Fitting a helical minibinder to the ribonuclease P protein

An arginine sits on a loop of the ribonuclease P protein component from Spirochaetota, flanked by a valine and a histidine. It belongs to a site that mixes hydrophobic side chains with positively charged ones, and that site is the target of a 92-residue minibinder. All structures and binding effects described here come from evaluating computer-modelled interfaces, and none is measured.

Target sequence: MRRSLSKKEIVKRKPEIDRVFKTGKTYACLGLKLIVSQNQLDVDRIVVIPVRHYGSAVQRNRIRRQIKEIWRNEKPRMVPGYDFAFIVYPGKVNDHTSQKKQLLALCEKAGVFLQS

Starting binder: NPLLFSKEELGEQLEEIGAWSQRVGRELTARAARAKASGSKIIAQEANRVYARWLEIDDLFALAFYYADKGRLRAMQEVIQTIRRKIREFLQ

The two are predicted to dock like this:
Amino acid sequence: MRRSLSKKEIVKRKPEIDRVFKTGKTYACLGLKLIVSQNQLDVDRIVVIPVRHYGSAVQRNRIRRQIKEIWRNEKPRMVPGYDFAFIVYPGKVNDHTSQKKQLLALCEKAGVFLQS
Amino acid sequence: NPLLFSKEELGEQLEEIGAWSQRVGRELTARAARAKASGSKIIAQEANRVYARWLEIDDLFALAFYYADKGRLRAMQEVIQTIRRKIREFLQ
Repeated sequence: MRRSLSKKEIVKRKPEIDRVFKTGKTYACLGLKLIVSQNQLDVDRIVVIPVRHYGSAVQRNRIRRQIKEIWRNEKPRMVPGYDFAFIVYPGKVNDHTSQKKQLLALCEKAGVFLQS
Repeated sequence: NPLLFSKEELGEQLEEIGAWSQRVGRELTARAARAKASGSKIIAQEANRVYARWLEIDDLFALAFYYADKGRLRAMQEVIQTIRRKIREFLQ
């Protein structure tokens, strides 16, 4: 059954975000870090955290939307039950194609894709 | 926990922490480079352990700013309090 990204798929509450930071496993490449933690739910959830010096408020909101969109499209191929925190650093790679490569590489390192 | 500081005051506290973190990050980066050049795995391991402890604080700094950006000042204040505790532990 296909599902669109909903507010149930966003990690919003501070204690839940804290748990990801405290207990999650970290994977990084140039400009992007992923922290992954089990959430004991039947869905995967995301939060995107651009650092202060990433850019303007407009640029930070744009990258939040871009990473969420990439993740949403890849989520059906992922194992459910994980919370994903992406920390985004400034860099020369901001376009959708390059960001998708970074996100996919980190998710592969984390082993969160379904095996086919 | 009640909000003890204004948005402006919390922003100033975060700026002070950020300046500290940037200075320490530069020092630890230089230490890691020297450790790698030494050829000693023991020295490199120790440099990497200290760097990882600093990274935990730097990630919390990103989280505090995230809450500031969202206007969630109580959450921002709580993360700043956590950062101060972690800095004290780091300096021990």

The binder's second helix supplies most of the starting interface. Its Leu63, Phe65, Tyr66 and Tyr67 cover a target surface that includes Ile17, Phe21, Val47, Ile49 and Val51. Its Asp59 pairs with target Lys33, and its Asp69 with target Arg60 and Arg64. From the first helix, binder Glu15 reaches the target's loop arginine, Arg52. Each design below applies one or more swaps to the best binder so far, the incumbent, and is compared with it.

When Phe61Tyr is introduced, the complex with the target is predicted to be tighter. Phe61, on the binder's second helix, has no consistent partner, whereas tyrosine lies against target Arg52. The hydroxyl may make the ring a better neighbour for this charged side chain. This design becomes the incumbent.

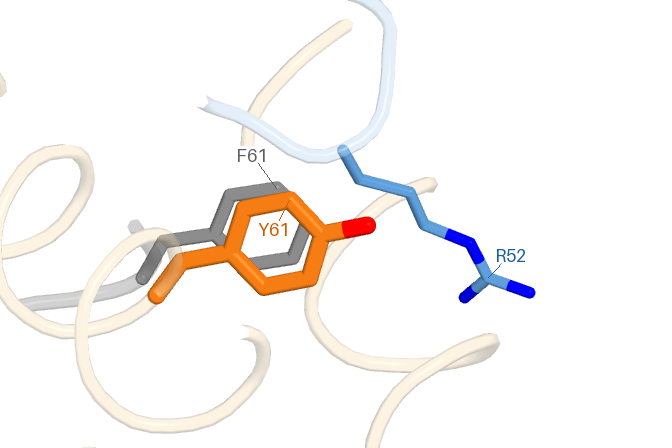
Phe61Tyr beside target Arg52, with the old side chain in gray, the new one in orange and the target in blue. In every panel, a dashed line is a polar contact in that particular model; the discussion ignores those that don't recur across predictions.

Phe65Ile greatly weakens predicted binding. Binder Phe65 rests against both Arg52 and Arg60 of the target, while isoleucine reaches only Arg52. A flat ring can lie along arginine side chains, and the shorter, branched replacement apparently gives up that surface with nothing in exchange. The incumbent keeps Phe65.

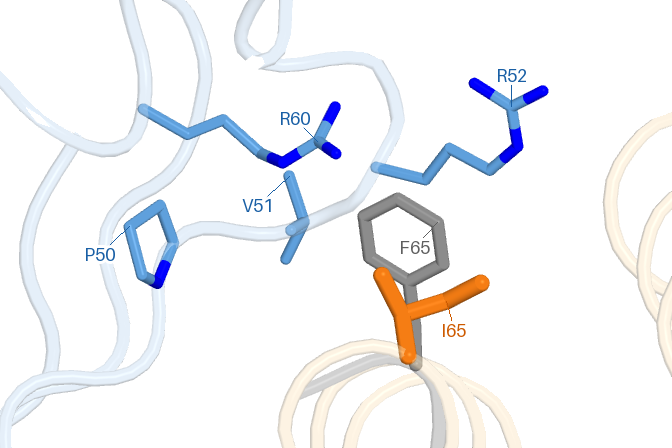
Phe65Ile among target Pro50, Val51, Arg52 and Arg60.

What Ala75Gln does to computed binding is leave it about as it is. Ala75, on the binder's third helix, only grazes target Lys14, and glutamine makes fuller contact. The gain may be offset by the cost of holding a flexible side chain still. The swap is not kept.

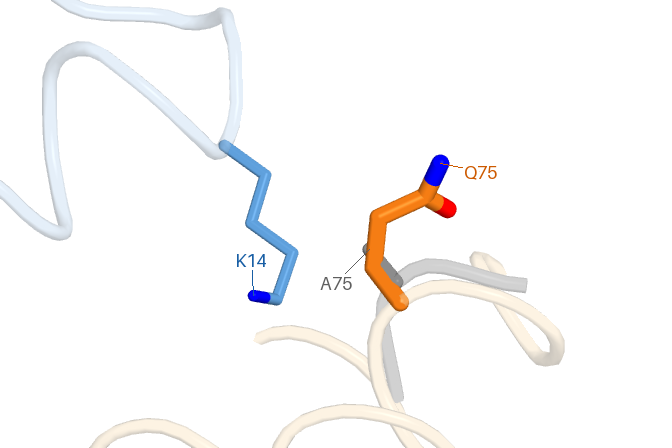
Ala75Gln next to target Lys14.

When Tyr61Glu/Leu63Val/Phe65Gln/Tyr67Arg is introduced, the modelled complex is far weaker. The original side chains cover target Lys14, Ile17, Phe21, Arg52 and Arg60, but the variant cannot be placed reliably on the target. Stripping so much aromatic and aliphatic surface from the second helix is a likely cause, although no single swap can be blamed. The incumbent stands.

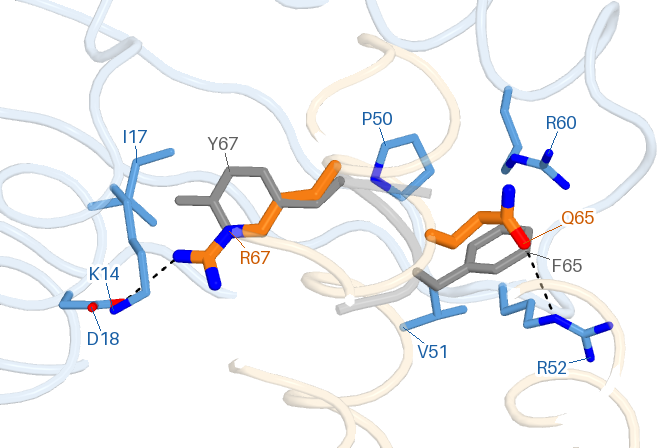
Phe65Gln and Tyr67Arg, with target residues including Lys14, Ile17, Arg52 and Arg60.

Ala62Tyr sharply weakens predicted binding and is discarded. Binder Ala62 sits amid the contact face of the second helix, its methyl group against target Val51. With tyrosine there, no dependable arrangement of the complex emerges, which suggests that the ring has too little room.

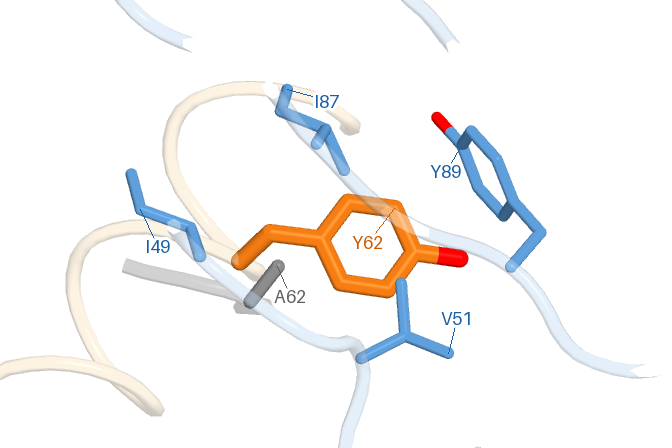
Ala62Tyr with target Ile49, Val51, Ile87 and Tyr89.

What Glu15Asp/Tyr66Phe/Arg72Met/Glu78Ile does to predicted binding is weaken it. Binder Asp15 still pairs with target Arg52, and binder Phe66 still covers target Val47 and Ile49. However, methionine in the binder's loop loses the hydrogen bond to the backbone of target Lys12, and isoleucine on the third helix loses the salt bridge to target Lys14. These losses may outweigh new hydrogen bonds from binder Tyr61 to target Arg52 and from binder Tyr67 to target Asp18. None of the swaps is retained.

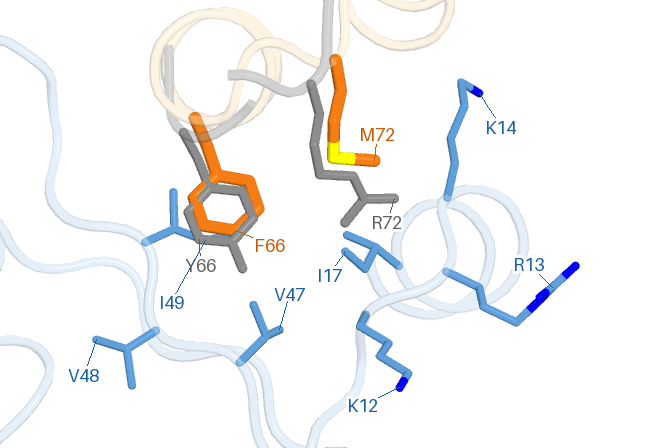
Tyr66Phe and Arg72Met, with target residues including Lys12, Lys14, Val47 and Ile49.

When Leu63Ala is introduced, the predicted affinity is hardly different. Binder Leu63 touches target Ile17 and Phe21, and alanine keeps only Phe21. Nearby, binder Asp59 gains contact with target Phe21 while leaving Ile87 and Tyr89. The leucine's full bulk seems dispensable, but with no gain the incumbent stays.

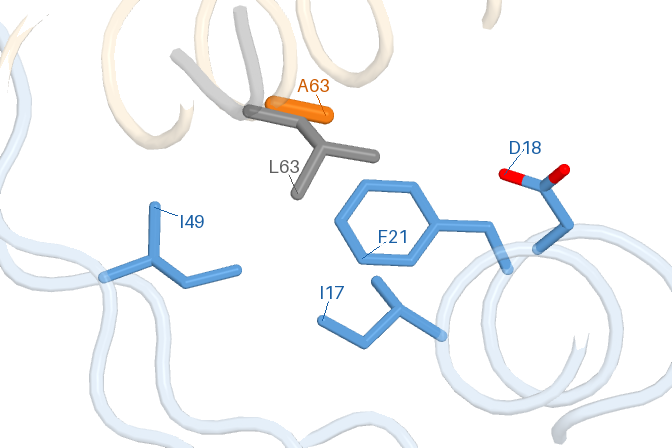
Leu63Ala with target Ile17, Asp18, Phe21 and Ile49.

Ala62Phe severely weakens computed binding. In place of the alanine's fit against target Val51, the model again finds no reliable binding arrangement. Since phenylalanine lacks tyrosine's hydroxyl, the size of the ring is the likely problem in both cases. The binder keeps Ala62.

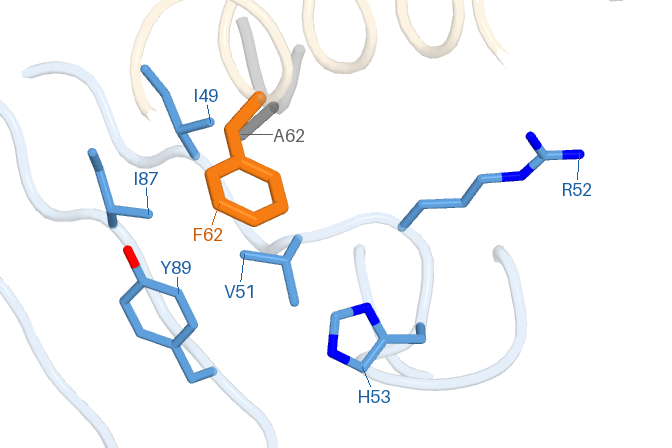
Ala62Phe with target residues including Ile49, Val51, Ile87 and Tyr89.

What Arg72Gln does to modelled binding is weaken it. Arg72, in the loop between the binder's second and third helices, donates a hydrogen bond to the backbone of target Lys12. Glutamine makes no lasting contact, perhaps because it is too short to span the gap. The swap is dropped.

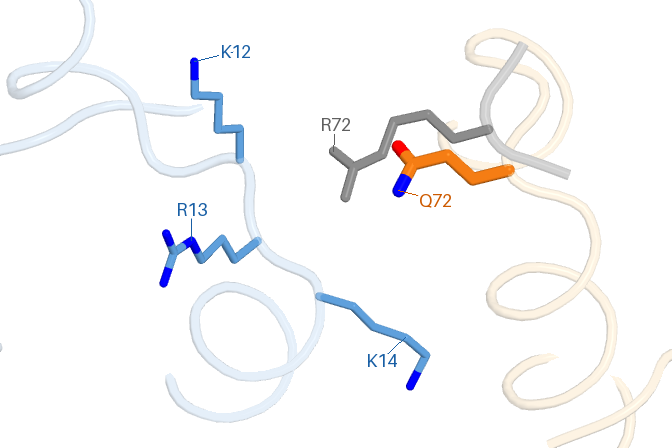
Arg72Gln near target Lys12, Arg13 and Lys14.

When Tyr66Trp/Arg72Met is introduced, the complex is expected to be much weaker. Tryptophan keeps the tyrosine's contacts with target Val47 and Ile49 and adds Ile17, while methionine merely brushes target Lys12. The lost backbone hydrogen bond probably contributes, and the larger ring may fit awkwardly, but their shares cannot be separated. The incumbent is unchanged.

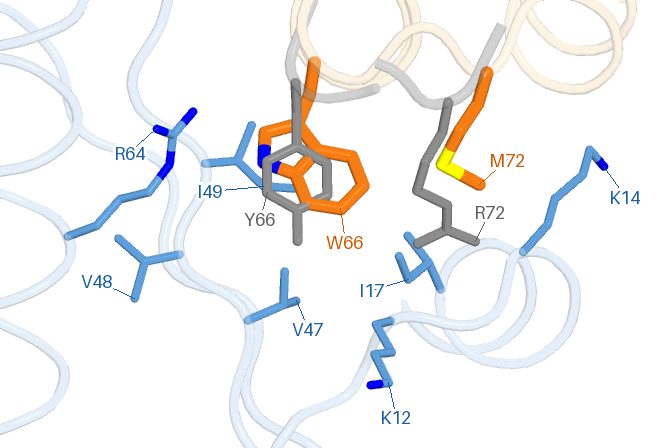
Tyr66Trp and Arg72Met, with target residues including Lys12, Ile17, Val47 and Ile49.

Leu55Gln/Asp59Asn strengthens predicted binding. On the binder's second helix, Leu55 only skims target Lys33, whereas glutamine settles against target Thr26. Binder Asn59 gives up the aspartate's salt bridge to target Lys33 but hydrogen-bonds to that lysine and Thr26, and lies against target Phe21 and Ile35. Meanwhile, binder Asp58 takes over both the salt bridge and the hydrogen bond to target Tyr89. This wider polar network plausibly outweighs some packing lost at target Lys14 and Ile17. Both swaps enter the incumbent.

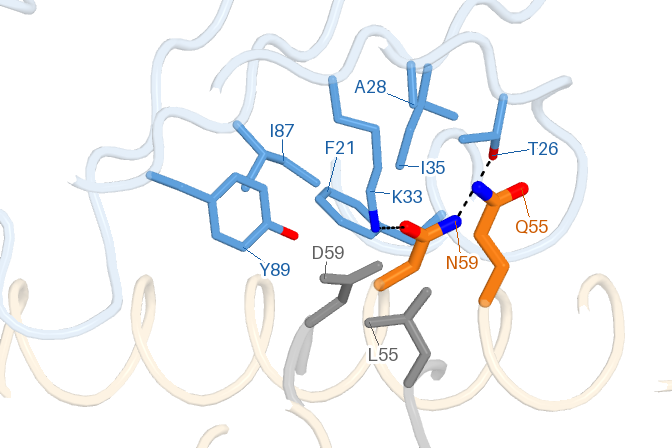
Leu55Gln and Asp59Asn, with target residues including Phe21, Thr26, Lys33, Ile35 and Tyr89.

What Ala19Arg/Ala75Asp does to predicted binding is leave it essentially as it is. Position 19, on the binder's first helix, has no stable contact before or after. Binder Asp75 gains a salt bridge to target Lys14, but binder Tyr67 loses its packing on that lysine, so one interaction may simply replace another. Neither swap is kept.

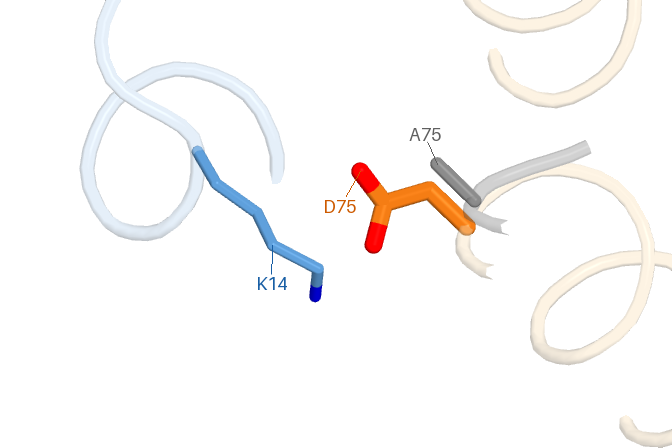
Ala75Asp next to target Lys14.

When Tyr61Phe/Phe65Ser/Asp69Glu/Arg72His is introduced, the modelled complex is tighter. In the incumbent, binder Tyr61 and Phe65 now touch only target Val51. Their replacements also reach target Arg52, and the serine hydrogen-bonds to its backbone, which an isoleucine side chain cannot do. Binder Glu69 preserves the salt bridges to target Arg60 and Arg64. Binder His72 has no steady partner, but the arginine was by now making only glancing contact, so its loss may cost little. Elsewhere, binder Leu14 and Glu15 gain packing on target Arg52 and His53 respectively, while binder Glu78 loses its salt bridge to target Lys14. The swaps share the credit and are all carried forward.

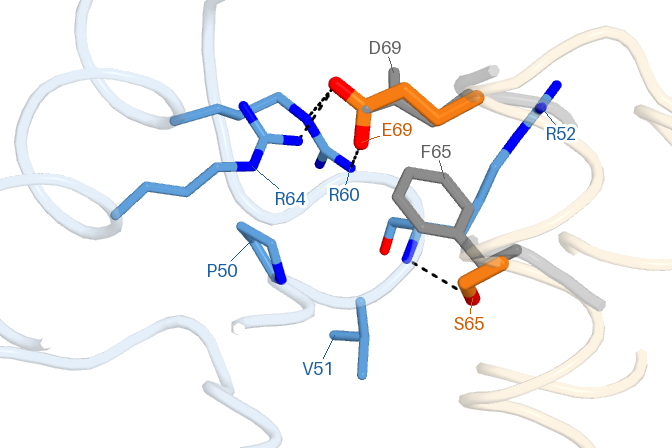
Phe65Ser and Asp69Glu with target Pro50, Val51, Arg52, Arg60 and Arg64.

Asp58Phe/Leu63Tyr greatly weakens computed binding and is set aside. Binder Tyr63 adds packing on target Ile17 and hydrogen bonds to target Asp18. Binder Phe58, however, can only lean on target Lys33 and Tyr89, where aspartate makes a salt bridge and a hydrogen bond, and binder Asn59 also loses its bond to that lysine. The broken network is a plausible cause, though crowding by the tyrosine cannot be excluded.

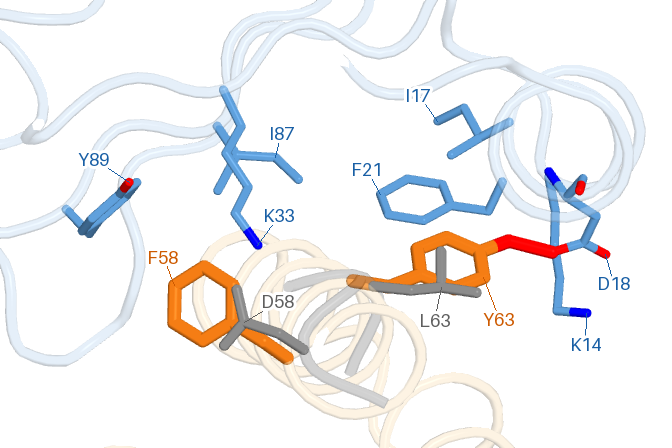
Asp58Phe and Leu63Tyr, with target residues including Ile17, Asp18, Phe21, Lys33 and Tyr89.

What Glu15Asp/Glu69Asp does to expected binding is leave it much the same. Both binder acids become shorter yet keep their target partners, Arg52 and His53 for position 15 and Arg60 and Arg64 for position 69. Long, flexible arginines can probably make up the difference. The glutamates remain.

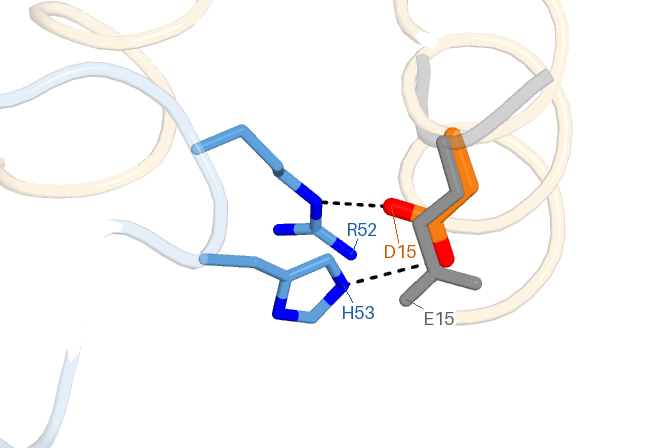
Glu15Asp with target Arg52 and His53.

When Asp58Glu is introduced, the predicted complex is weaker. The charge is the same, yet glutamate loses the salt bridge to target Lys33 and the hydrogen bond to target Tyr89. Binder Phe61 and Ser65 also lose contact with target Val51. This position appears to need an acid of a particular length, and the incumbent keeps its aspartate.

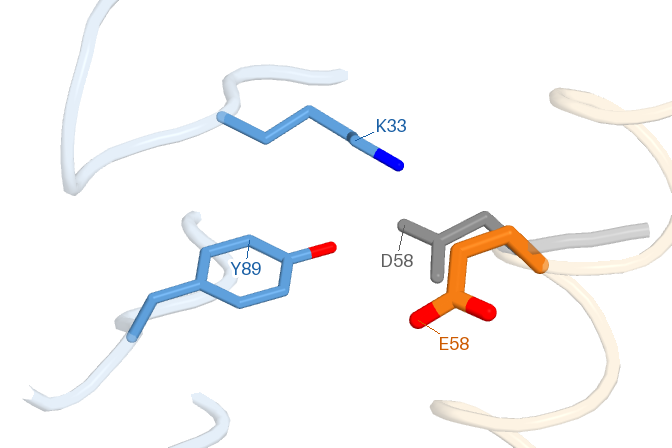
Asp58Glu with target Lys33 and Tyr89.

Ala62Leu weakens modelled binding. Binder Ala62 now nestles against target Phe21 and Ile87, and leucine keeps both while adding Lys33. However, binder Asp58 parts from target Tyr89, and binder Asn59 from target Phe21. The extra bulk seems to displace its neighbours, a milder form of the crowding inferred for the aromatic rings. The swap is rejected.

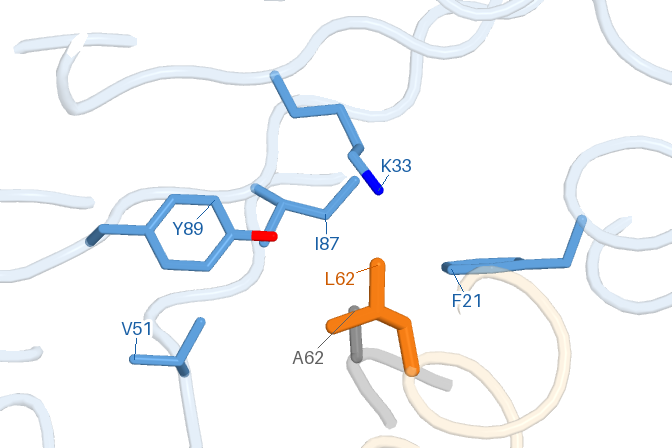
Ala62Leu with target Phe21, Lys33, Val51, Ile87 and Tyr89.

What Glu69Asp does to predicted binding is leave it about where it is. Either acid bridges to target Arg60 and Arg64, suggesting that this pair of helical arginines tolerates both lengths. The incumbent is retained.

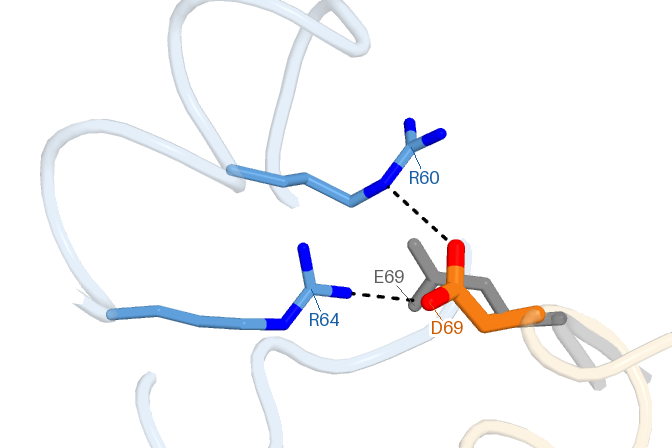
Glu69Asp with target Arg60 and Arg64.

The best design overall differs from the start by Leu55Gln/Asp59Asn/Phe65Ser/Asp69Glu/Arg72His, with position 61 back at phenylalanine. It is predicted to bind far better than the starting binder, and its interface is modelled with confidence.

Final binder: NPLLFSKEELGEQLEEIGAWSQRVGRELTARAARAKASGSKIIAQEANRVYARWQEIDNLFALASYYAEKGHLRAMQEVIQTIRRKIREFLQ

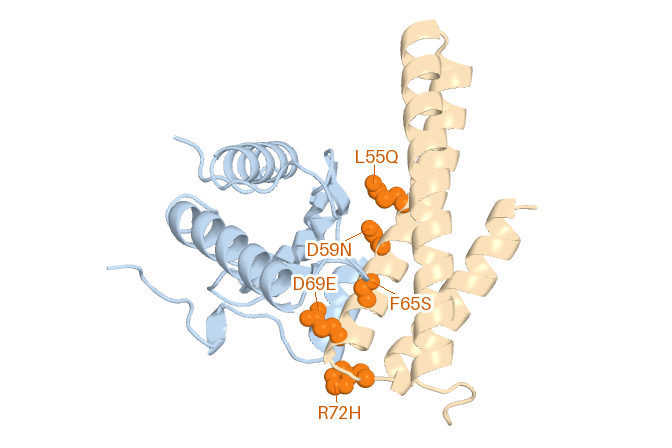
The whole final complex, with the target in pale blue, the binder in pale orange and the side chains that differ from the start as orange spheres.

The predictions favor a binder whose second helix lays a hydrophobic face on the target, with acids placed against the surrounding positive charges. In that face, an aromatic ring at position 61 meets target Val51 and Arg52, Ala62 fits against target Phe21 and Ile87, and Tyr66 covers target Ile17, Val47 and Ile49. Binder position 58 does best as aspartate, engaging target Lys33 and Tyr89, with the binder's Gln55 and Asn59 together extending the interface to target Thr26. Either acid serves at binder positions 15 and 69, opposite the target's arginines. At binder position 65, the favored designs offer either a ring for packing or, with its accompanying swaps, a serine that bonds to the backbone of target Arg52.

The predictions disfavor bulk at binder position 62, a longer acid at 58, isoleucine at 65 and wholesale removal of the hydrophobic face. They also argue for keeping binder Arg72 wherever it bonds to the target's backbone. Added contact with target Lys14 from binder position 75 brings no clear predicted gain, and a larger side chain is a poor bargain when it disturbs the polar network around target Lys33.